Designing a minibinder against a fish PDZ domain-containing protein

Our target is a PDZ domain-containing protein from teleost fish.

Here is the target sequence: MGTGDYICVTVHGGAPWGFSLREGEGDAYRRLQVYQVEGGGHASLAGICEGDEVVSLNGESCGELSLPKAYALIDASVDCLQLLVKR

And here is the starting binder: QSEEDVERALRLLSIYLKQLKILLKEYGLEEEEEKVERIFLEKFVEIFSKAESFEEFERLLANEMHKILSSYFQVTESKSEDGYIFVLKRLKFN

Co-folded model of the target and the binder:
């Protein structure tokens, strides 16, 4: 579903944020994608969708960010989590 | 607390500025970075002094983000129960 839109999403509520990440496959290798979104969780209510390519987390670029480092950034979030995604 | 509110506000400011830089780069508008940062910083100071709560501060700051983005992009905004979402498409300039 890549329409080429960039989407700025702010998620409130604190951990658990209600989504997981994975590395993409094939041409998307090393690109982080939203993998699972818990229905009714904070991410779902804020508008995060499965398959969103994650461009940044709290202003930190995710272009070649490893999954452990991405989760570390998410774990360091205190008040809210801002994502820039490409859908 | 007031000191905690300052730390939260500065952290949010940093996040928004970094996000704006990334968006400008993604659309080839890097030459606009200094102007956008200056405008956002000026509004940040104004909003922080006016807001009566952090929730109001965050809402007003998101409105400024929307206004800046609308100068460069076609923006569709919606508010969810737990956050804000802005969908961006590049504006035509010619």
């Amino acid at each position: 579903m890549g329409t080429g839109d960039y989407i700025c999403v702010t998620v409130h509520g604190g951990a658990p944020w209600g989504f997981s990440l994975r590395e993409g496959e094939g041409d998307a290798y090393r690109r982080l994608q939203v993998y699972q979104v818990e229905g009714g969780g904070h991410a779902s209510l804020a508008g995060i969708c499965e398959g969103d390519e994650v461009v940044s987390l709290n202003g930190e670029s995710c272009g070649e960010l490893s999954l452990p480092k991405a989760y570390a950034l998410i774990d360091a979030s205190v008040d809210c989590l801002q994502l820039l995604v490409k859908r | 607390q007031s000191e905690e509110d300052v730390e939260r506000a500065l952290r949010l400011l940093s996040i928004y500025l970094k996000q704006l830089k990334i968006l400008l780069k993604e659309y080839g508008l890097e030459e606009e970075e200094e102007k956008v940062e200056r405008i956002f910083l000026e509004k940040f100071v104004e909003i922080f002094s006016k807001a009566e709560s952090f929730e109001e501060f965050e809402r007003l700051l998101a409105n400024e983000m929307h206004k800046i983005l609308s100068s460069y992009f076609q923006v569709t905004e919606s508010k969810s129960e737990d956050g804000y979402i802005f969908v961006l498409k590049r504006l035509k300039f010619n």

Every structure, and every gain, loss or tie in binding, is a computed estimate rather than a measurement.

We begin with S80T, in the binder's first strand, and this mutant is predicted to keep its affinity. Ser80 hydrogen-bonds to the backbone of the target's Leu45 and rests against Ala46. Threonine keeps only the Ala46 contact, which suggests the hydrogen bond contributes little. We stay with the starting design.

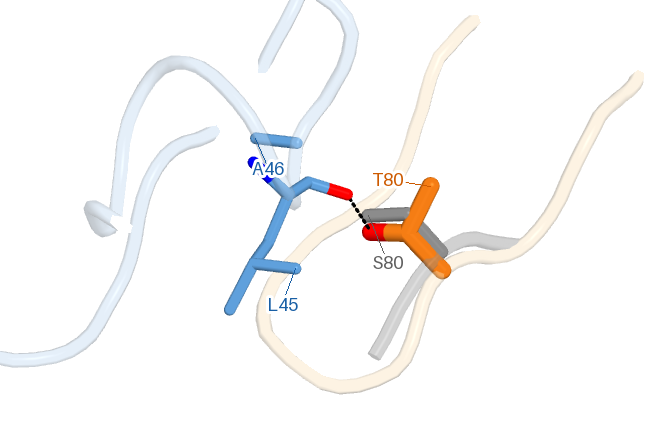
S80T beside the target's Leu45 and Ala46, with the old side chain gray, the new one orange and target residues blue. In every panel, a dashed line is a polar contact in that particular model; some don't hold up in repeat predictions, and the text doesn't count them.

The binder bearing I22H, in its first helix, is predicted to underperform the starting design. Ile22 lies against the target's Ser61 and Leu84. Histidine keeps Ser61 and reaches Ser56, but leaves Leu84. The binder's Gln19 gains a hydrogen bond to Ser56, yet that apparently cannot make up for trading a hydrophobic contact for a polar ring. Isoleucine stays.

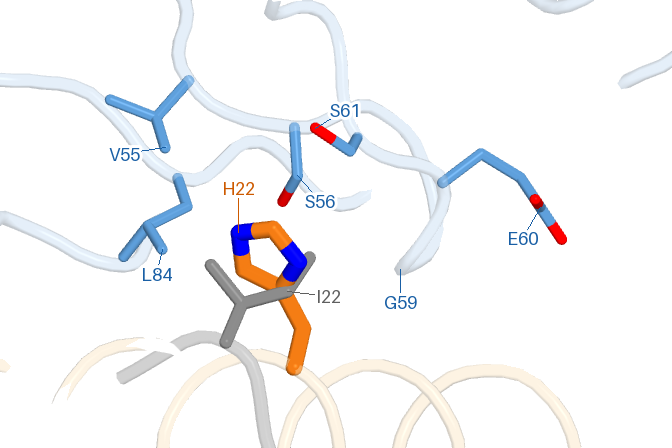
I22H with the target's Ser56, Ser61 and Leu84.

With R8K, earlier in that helix, the modelled interaction is undisturbed. Arg8 forms a salt bridge with the target's Asp79, whereas lysine only grazes it. The binder's Arg11 also pairs with Asp79, which may explain the tolerance. We keep arginine.

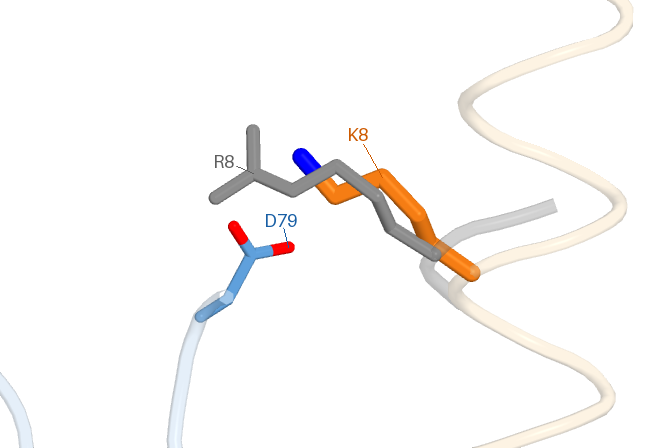
R8K with the target's Asp79.

The L23Y mutant's predicted binding falls far below that of the starting design. Leu23, also in the first helix, sits against the target's Tyr6 and Leu84, and tyrosine retains only Leu84. In the binder's second strand, Ile85 loses the target's Ile7 and Lys89 loses Asp5. The larger ring probably fits poorly and disturbs the neighboring strand, so leucine remains.

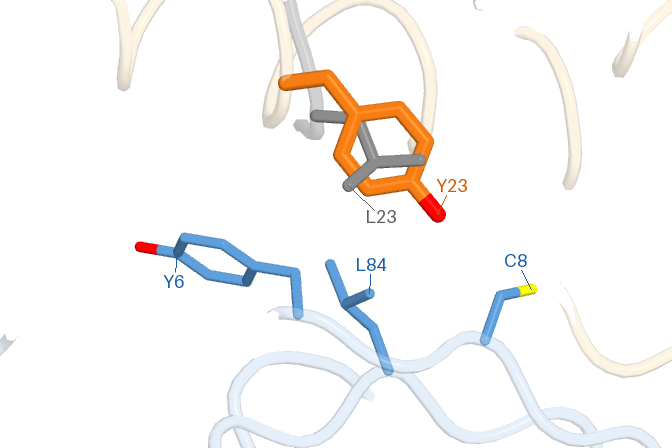
L23Y with the target's Tyr6, Cys8 and Leu84.

Carrying Y84F, in its second strand, the binder is expected to match the starting design. Its Tyr84 pairs backbone to backbone with the target's Thr10 and leans on His12. Phenylalanine loses the His12 contact but preserves the pairing, so the hydroxyl seems dispensable. With nothing gained, we keep tyrosine.

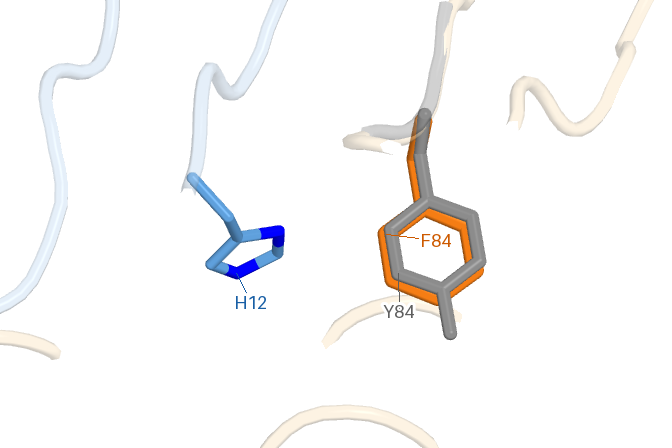
Y84F with the target's His12.

Back in the first strand, the S80N mutant retains its computed affinity. Asparagine keeps serine's hydrogen bond to the target's Leu45 but gives up Ala46, the reverse of threonine. Neither contact looks essential, and serine stays.

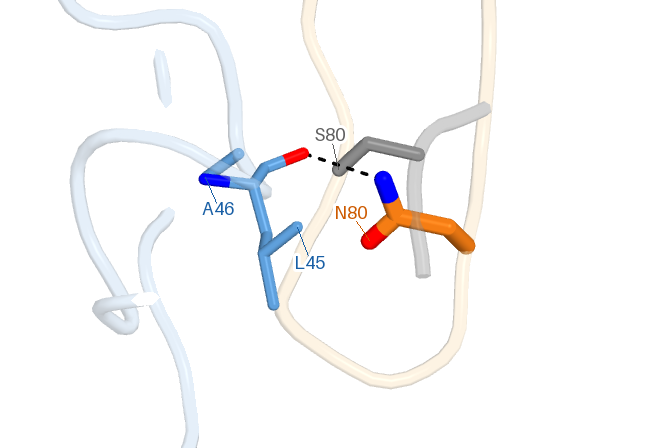
S80N with the target's Leu45 and Ala46.

The binder bearing Q19T, in the first helix, is predicted to outperform the starting design. Gln19 touches the target's Cys8, while threonine instead lies against Gln82 and hydrogen-bonds to it. The binder's Tyr16 stops resting on Gln82, but along the helix Arg11, Ile22 and Glu26 pick up the target's Val78, Gly59 and Val55, respectively. A shorter polar side chain may let the helix settle more snugly. This is now the best design so far, and we build on it.

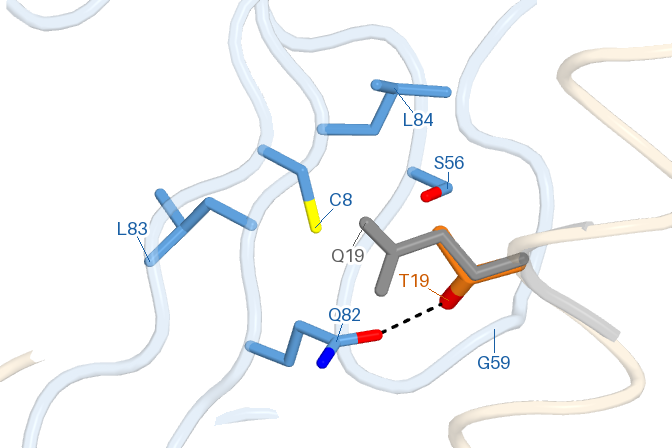
Q19T with the target's Cys8 and Gln82.

With S80L added, the predicted interaction is essentially unchanged. Leucine touches the target's Ala46 but cannot make serine's side-chain hydrogen bond to Leu45. The binder's Tyr84 gains a hydrogen bond to the target's Thr10, without evident benefit. We leave this change behind.

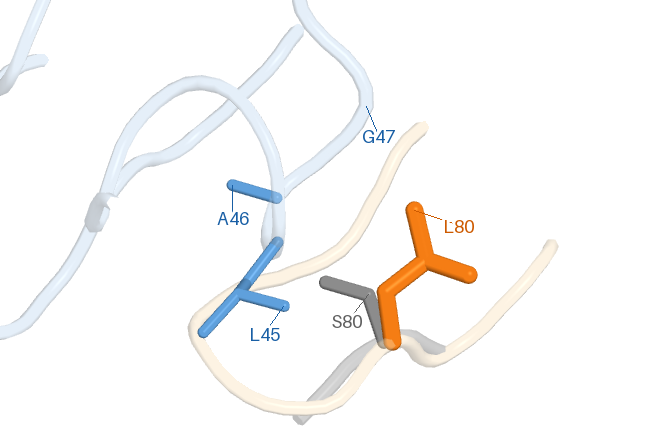
S80L with the target's Leu45 and Ala46.

The G83T mutant's modelled binding parallels the best design so far. Gly83, in the second strand, only brushes the target's Thr10 and His12. Threonine reaches Ala46, while the binder's Asp82 loses the target's Leu45 and Arg11 loses Val78. These shifts may cancel, and glycine stays.

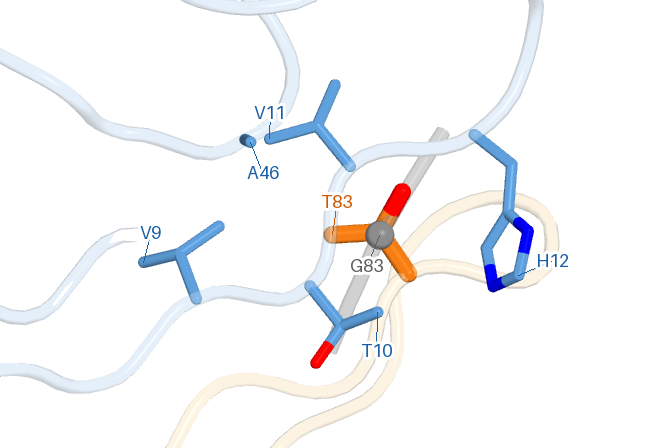
G83T with the target's Thr10, His12 and Ala46.

Carrying K18V, in the first helix, the binder forms a predicted interaction far weaker than that of the best design so far. Lys18 rests on the target's Gly59 and makes a salt bridge with Glu60. Short, uncharged valine keeps only Gly59, and the binder's Arg11, Thr19 and Ile22 lose packing that came with Q19T. The missing charge pair is the likely cause, though valine's poor suitability for helices may contribute. We keep lysine.

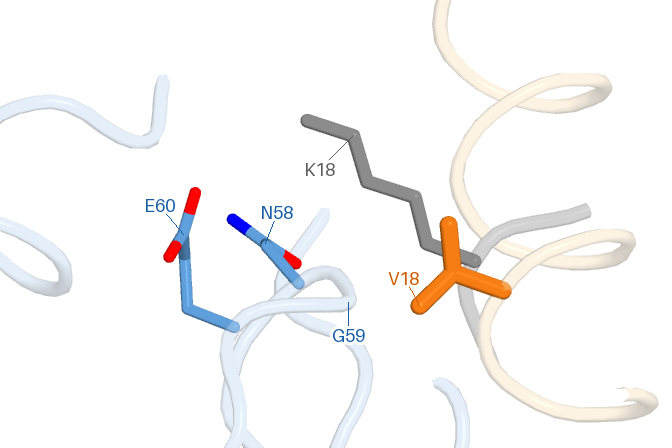
K18V with the target's Gly59 and Glu60.

One helical turn earlier, the I15M mutant is expected to hold its affinity. Ile15 contacts the target's Asn58 and Gln82, and the longer methionine adds Cys80. Neighboring contacts reshuffle, with the binder's Thr19 shifting its packing from the target's Gln82 to Leu84. Either hydrophobic side chain seems to serve, so isoleucine remains.

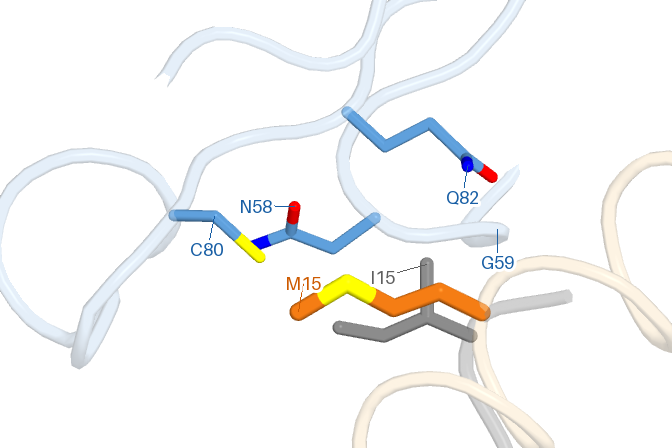
I15M with the target's Asn58, Cys80 and Gln82.

The binder bearing R8S performs, in the model, like the best design so far. Serine replaces the salt bridge to the target's Asp79 with a hydrogen bond. Positive charge appears optional here, but removing it brings no advantage, and Arg8 stays.

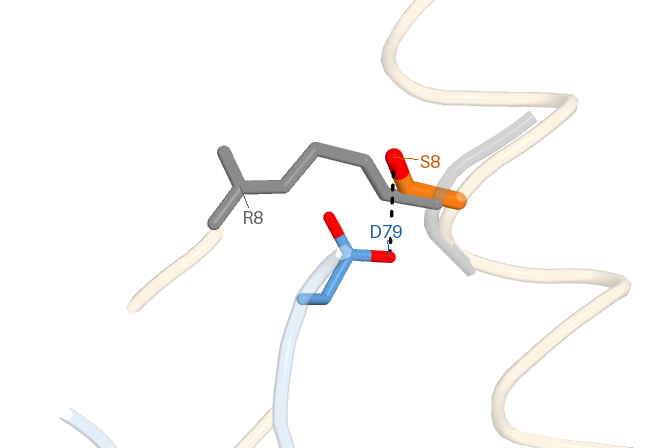
R8S with the target's Asp79.

With I85V, in the second strand, the computed interaction holds steady. Ile85 touches the target's Val9 and Ala46, and the smaller valine keeps only Val9. Both are branched hydrophobic residues suited to strands, which may explain the tie. We retain isoleucine.

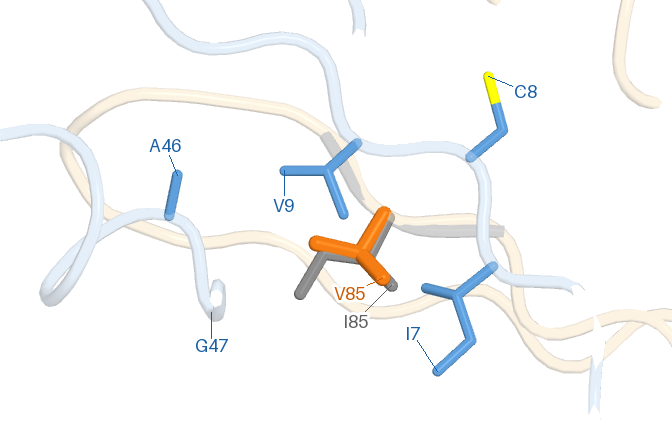
I85V with the target's Val9 and Ala46.

The R8Y mutant's predicted binding is level with the best design so far. Tyrosine lies against the target's Asp79 in place of the salt bridge, and the binder's Leu12 and Met65 gain the target's Cys80 and Cys8, respectively. Even so, the ring brings no net benefit, and we keep arginine.

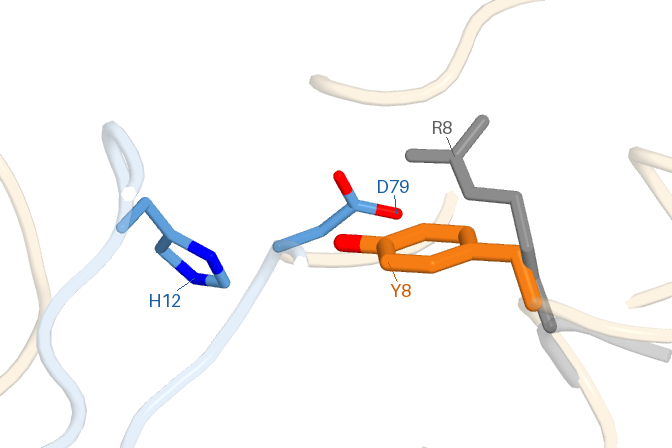
R8Y with the target's Asp79.

Carrying R11K, in the first helix, the binder is predicted to equal the best design so far. Arg11 contacts the target's Val78 and forms a salt bridge with Asp79, while lysine finds no lasting partner. Perhaps the binder's Arg8 covers for it. The change is set aside.

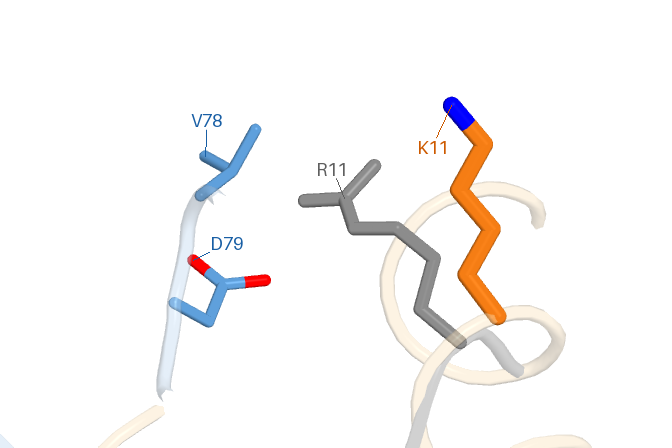
R11K with the target's Val78 and Asp79.

The E81D mutant, changed in the loop between the binder's strands, keeps its predicted affinity. Glu81 hardly reaches the target's Leu45, and the shorter aspartate makes no consistent contact. There is probably little to lose here, and glutamate stays.

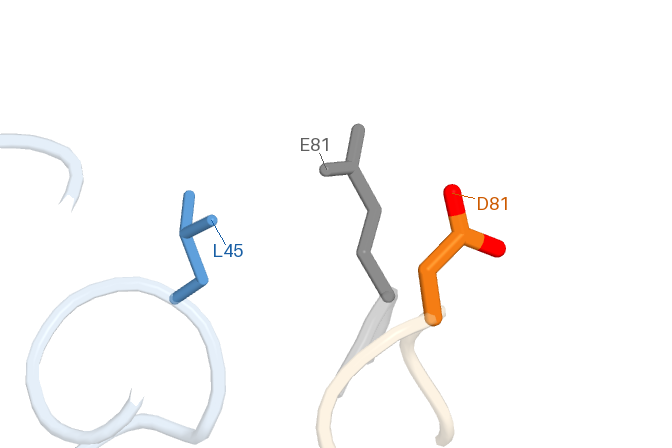
E81D with the target's Leu45.

The binder bearing S80M is expected to perform like the best design so far. Methionine keeps the target's Ala46 and drops serine's hydrogen bond to Leu45, while the binder's Glu81 gains a backbone hydrogen bond to that leucine. The position again looks permissive, and we keep serine.

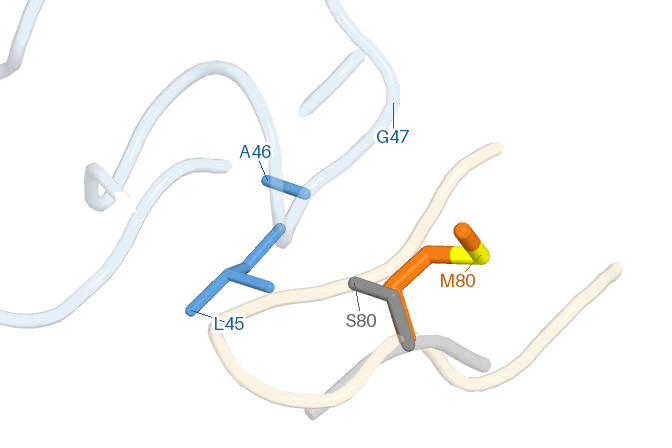
S80M with the target's Leu45 and Ala46.

With E58D, in the binder's third helix, the predicted interaction is reinforced. Glu58 both presses on the target's His12 and hydrogen-bonds to it, and aspartate keeps just the hydrogen bond. Meanwhile, the binder's Asp82, Tyr84 and Ile85 gain packing against the target's His42, Thr10 and Gly47, respectively. The shorter acid may give the loop and strand room to settle, although each of those contacts also appears in a neutral mutant, so they do not fully explain the gain. We keep this change.

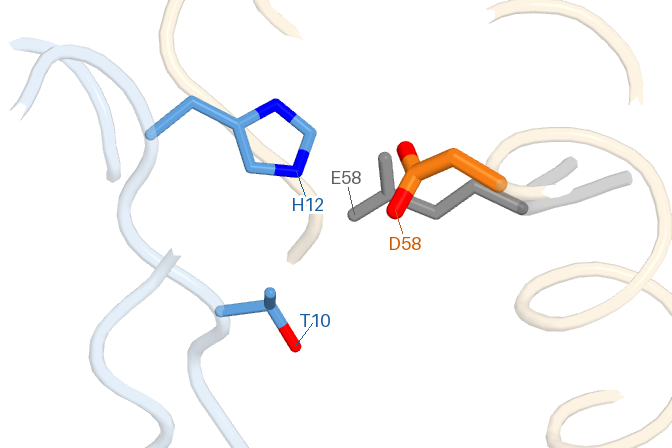
E58D with the target's Thr10 and His12.

The best design overall therefore carries Q19T and E58D. Its modelled interface is confident, and it is predicted to bind far better than the starting design.

Here is its sequence: QSEEDVERALRLLSIYLKTLKILLKEYGLEEEEEKVERIFLEKFVEIFSKAESFEEFDRLLANEMHKILSSYFQVTESKSEDGYIFVLKRLKFN

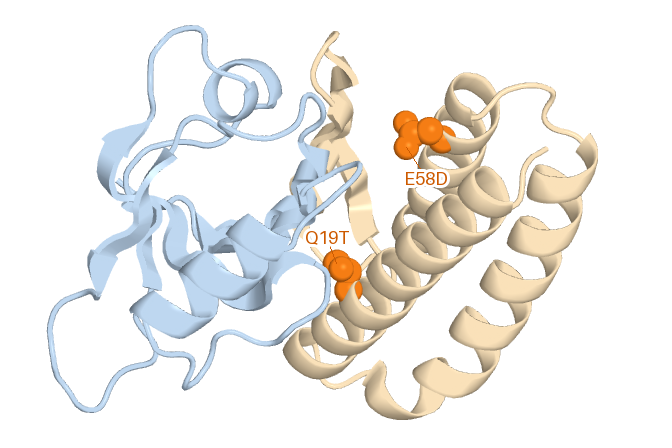
The final complex, with the target pale blue, the binder pale orange and the changed side chains, Thr19 and Asp58, as orange spheres.

So what does this target want? The predictions favor a helix and a strand working together. The binder's Tyr84, Phe86 and Leu88 pair through their backbones with the target's Thr10, Cys8 and Tyr6, while hydrophobic side chains at binder positions 85 and 87 cover the target's Val9 and Ile7. The binder's Asp82 holds the target's His12 and His42. This backbone pairing is a constant of the model, though its importance is not directly tested.

On the binder's first helix, the predictions favor lysine at 18 facing the target's Glu60, a small polar threonine at 19 for Gln82, and aliphatic side chains at 22 and 23 against Leu84, with Leu23 also meeting Tyr6. On the third helix, they favor a short acid at 58 for the target's His12.

Binder positions 8 and 80 accept varied chemistry, and 11, 15, 81, 83, 84 and 85 each tolerate the substitution tried, but none offers a predicted gain. What the predictions advise against is a polar ring at 22 and, most strongly, a bulky tyrosine at 23 or an uncharged valine in place of Lys18.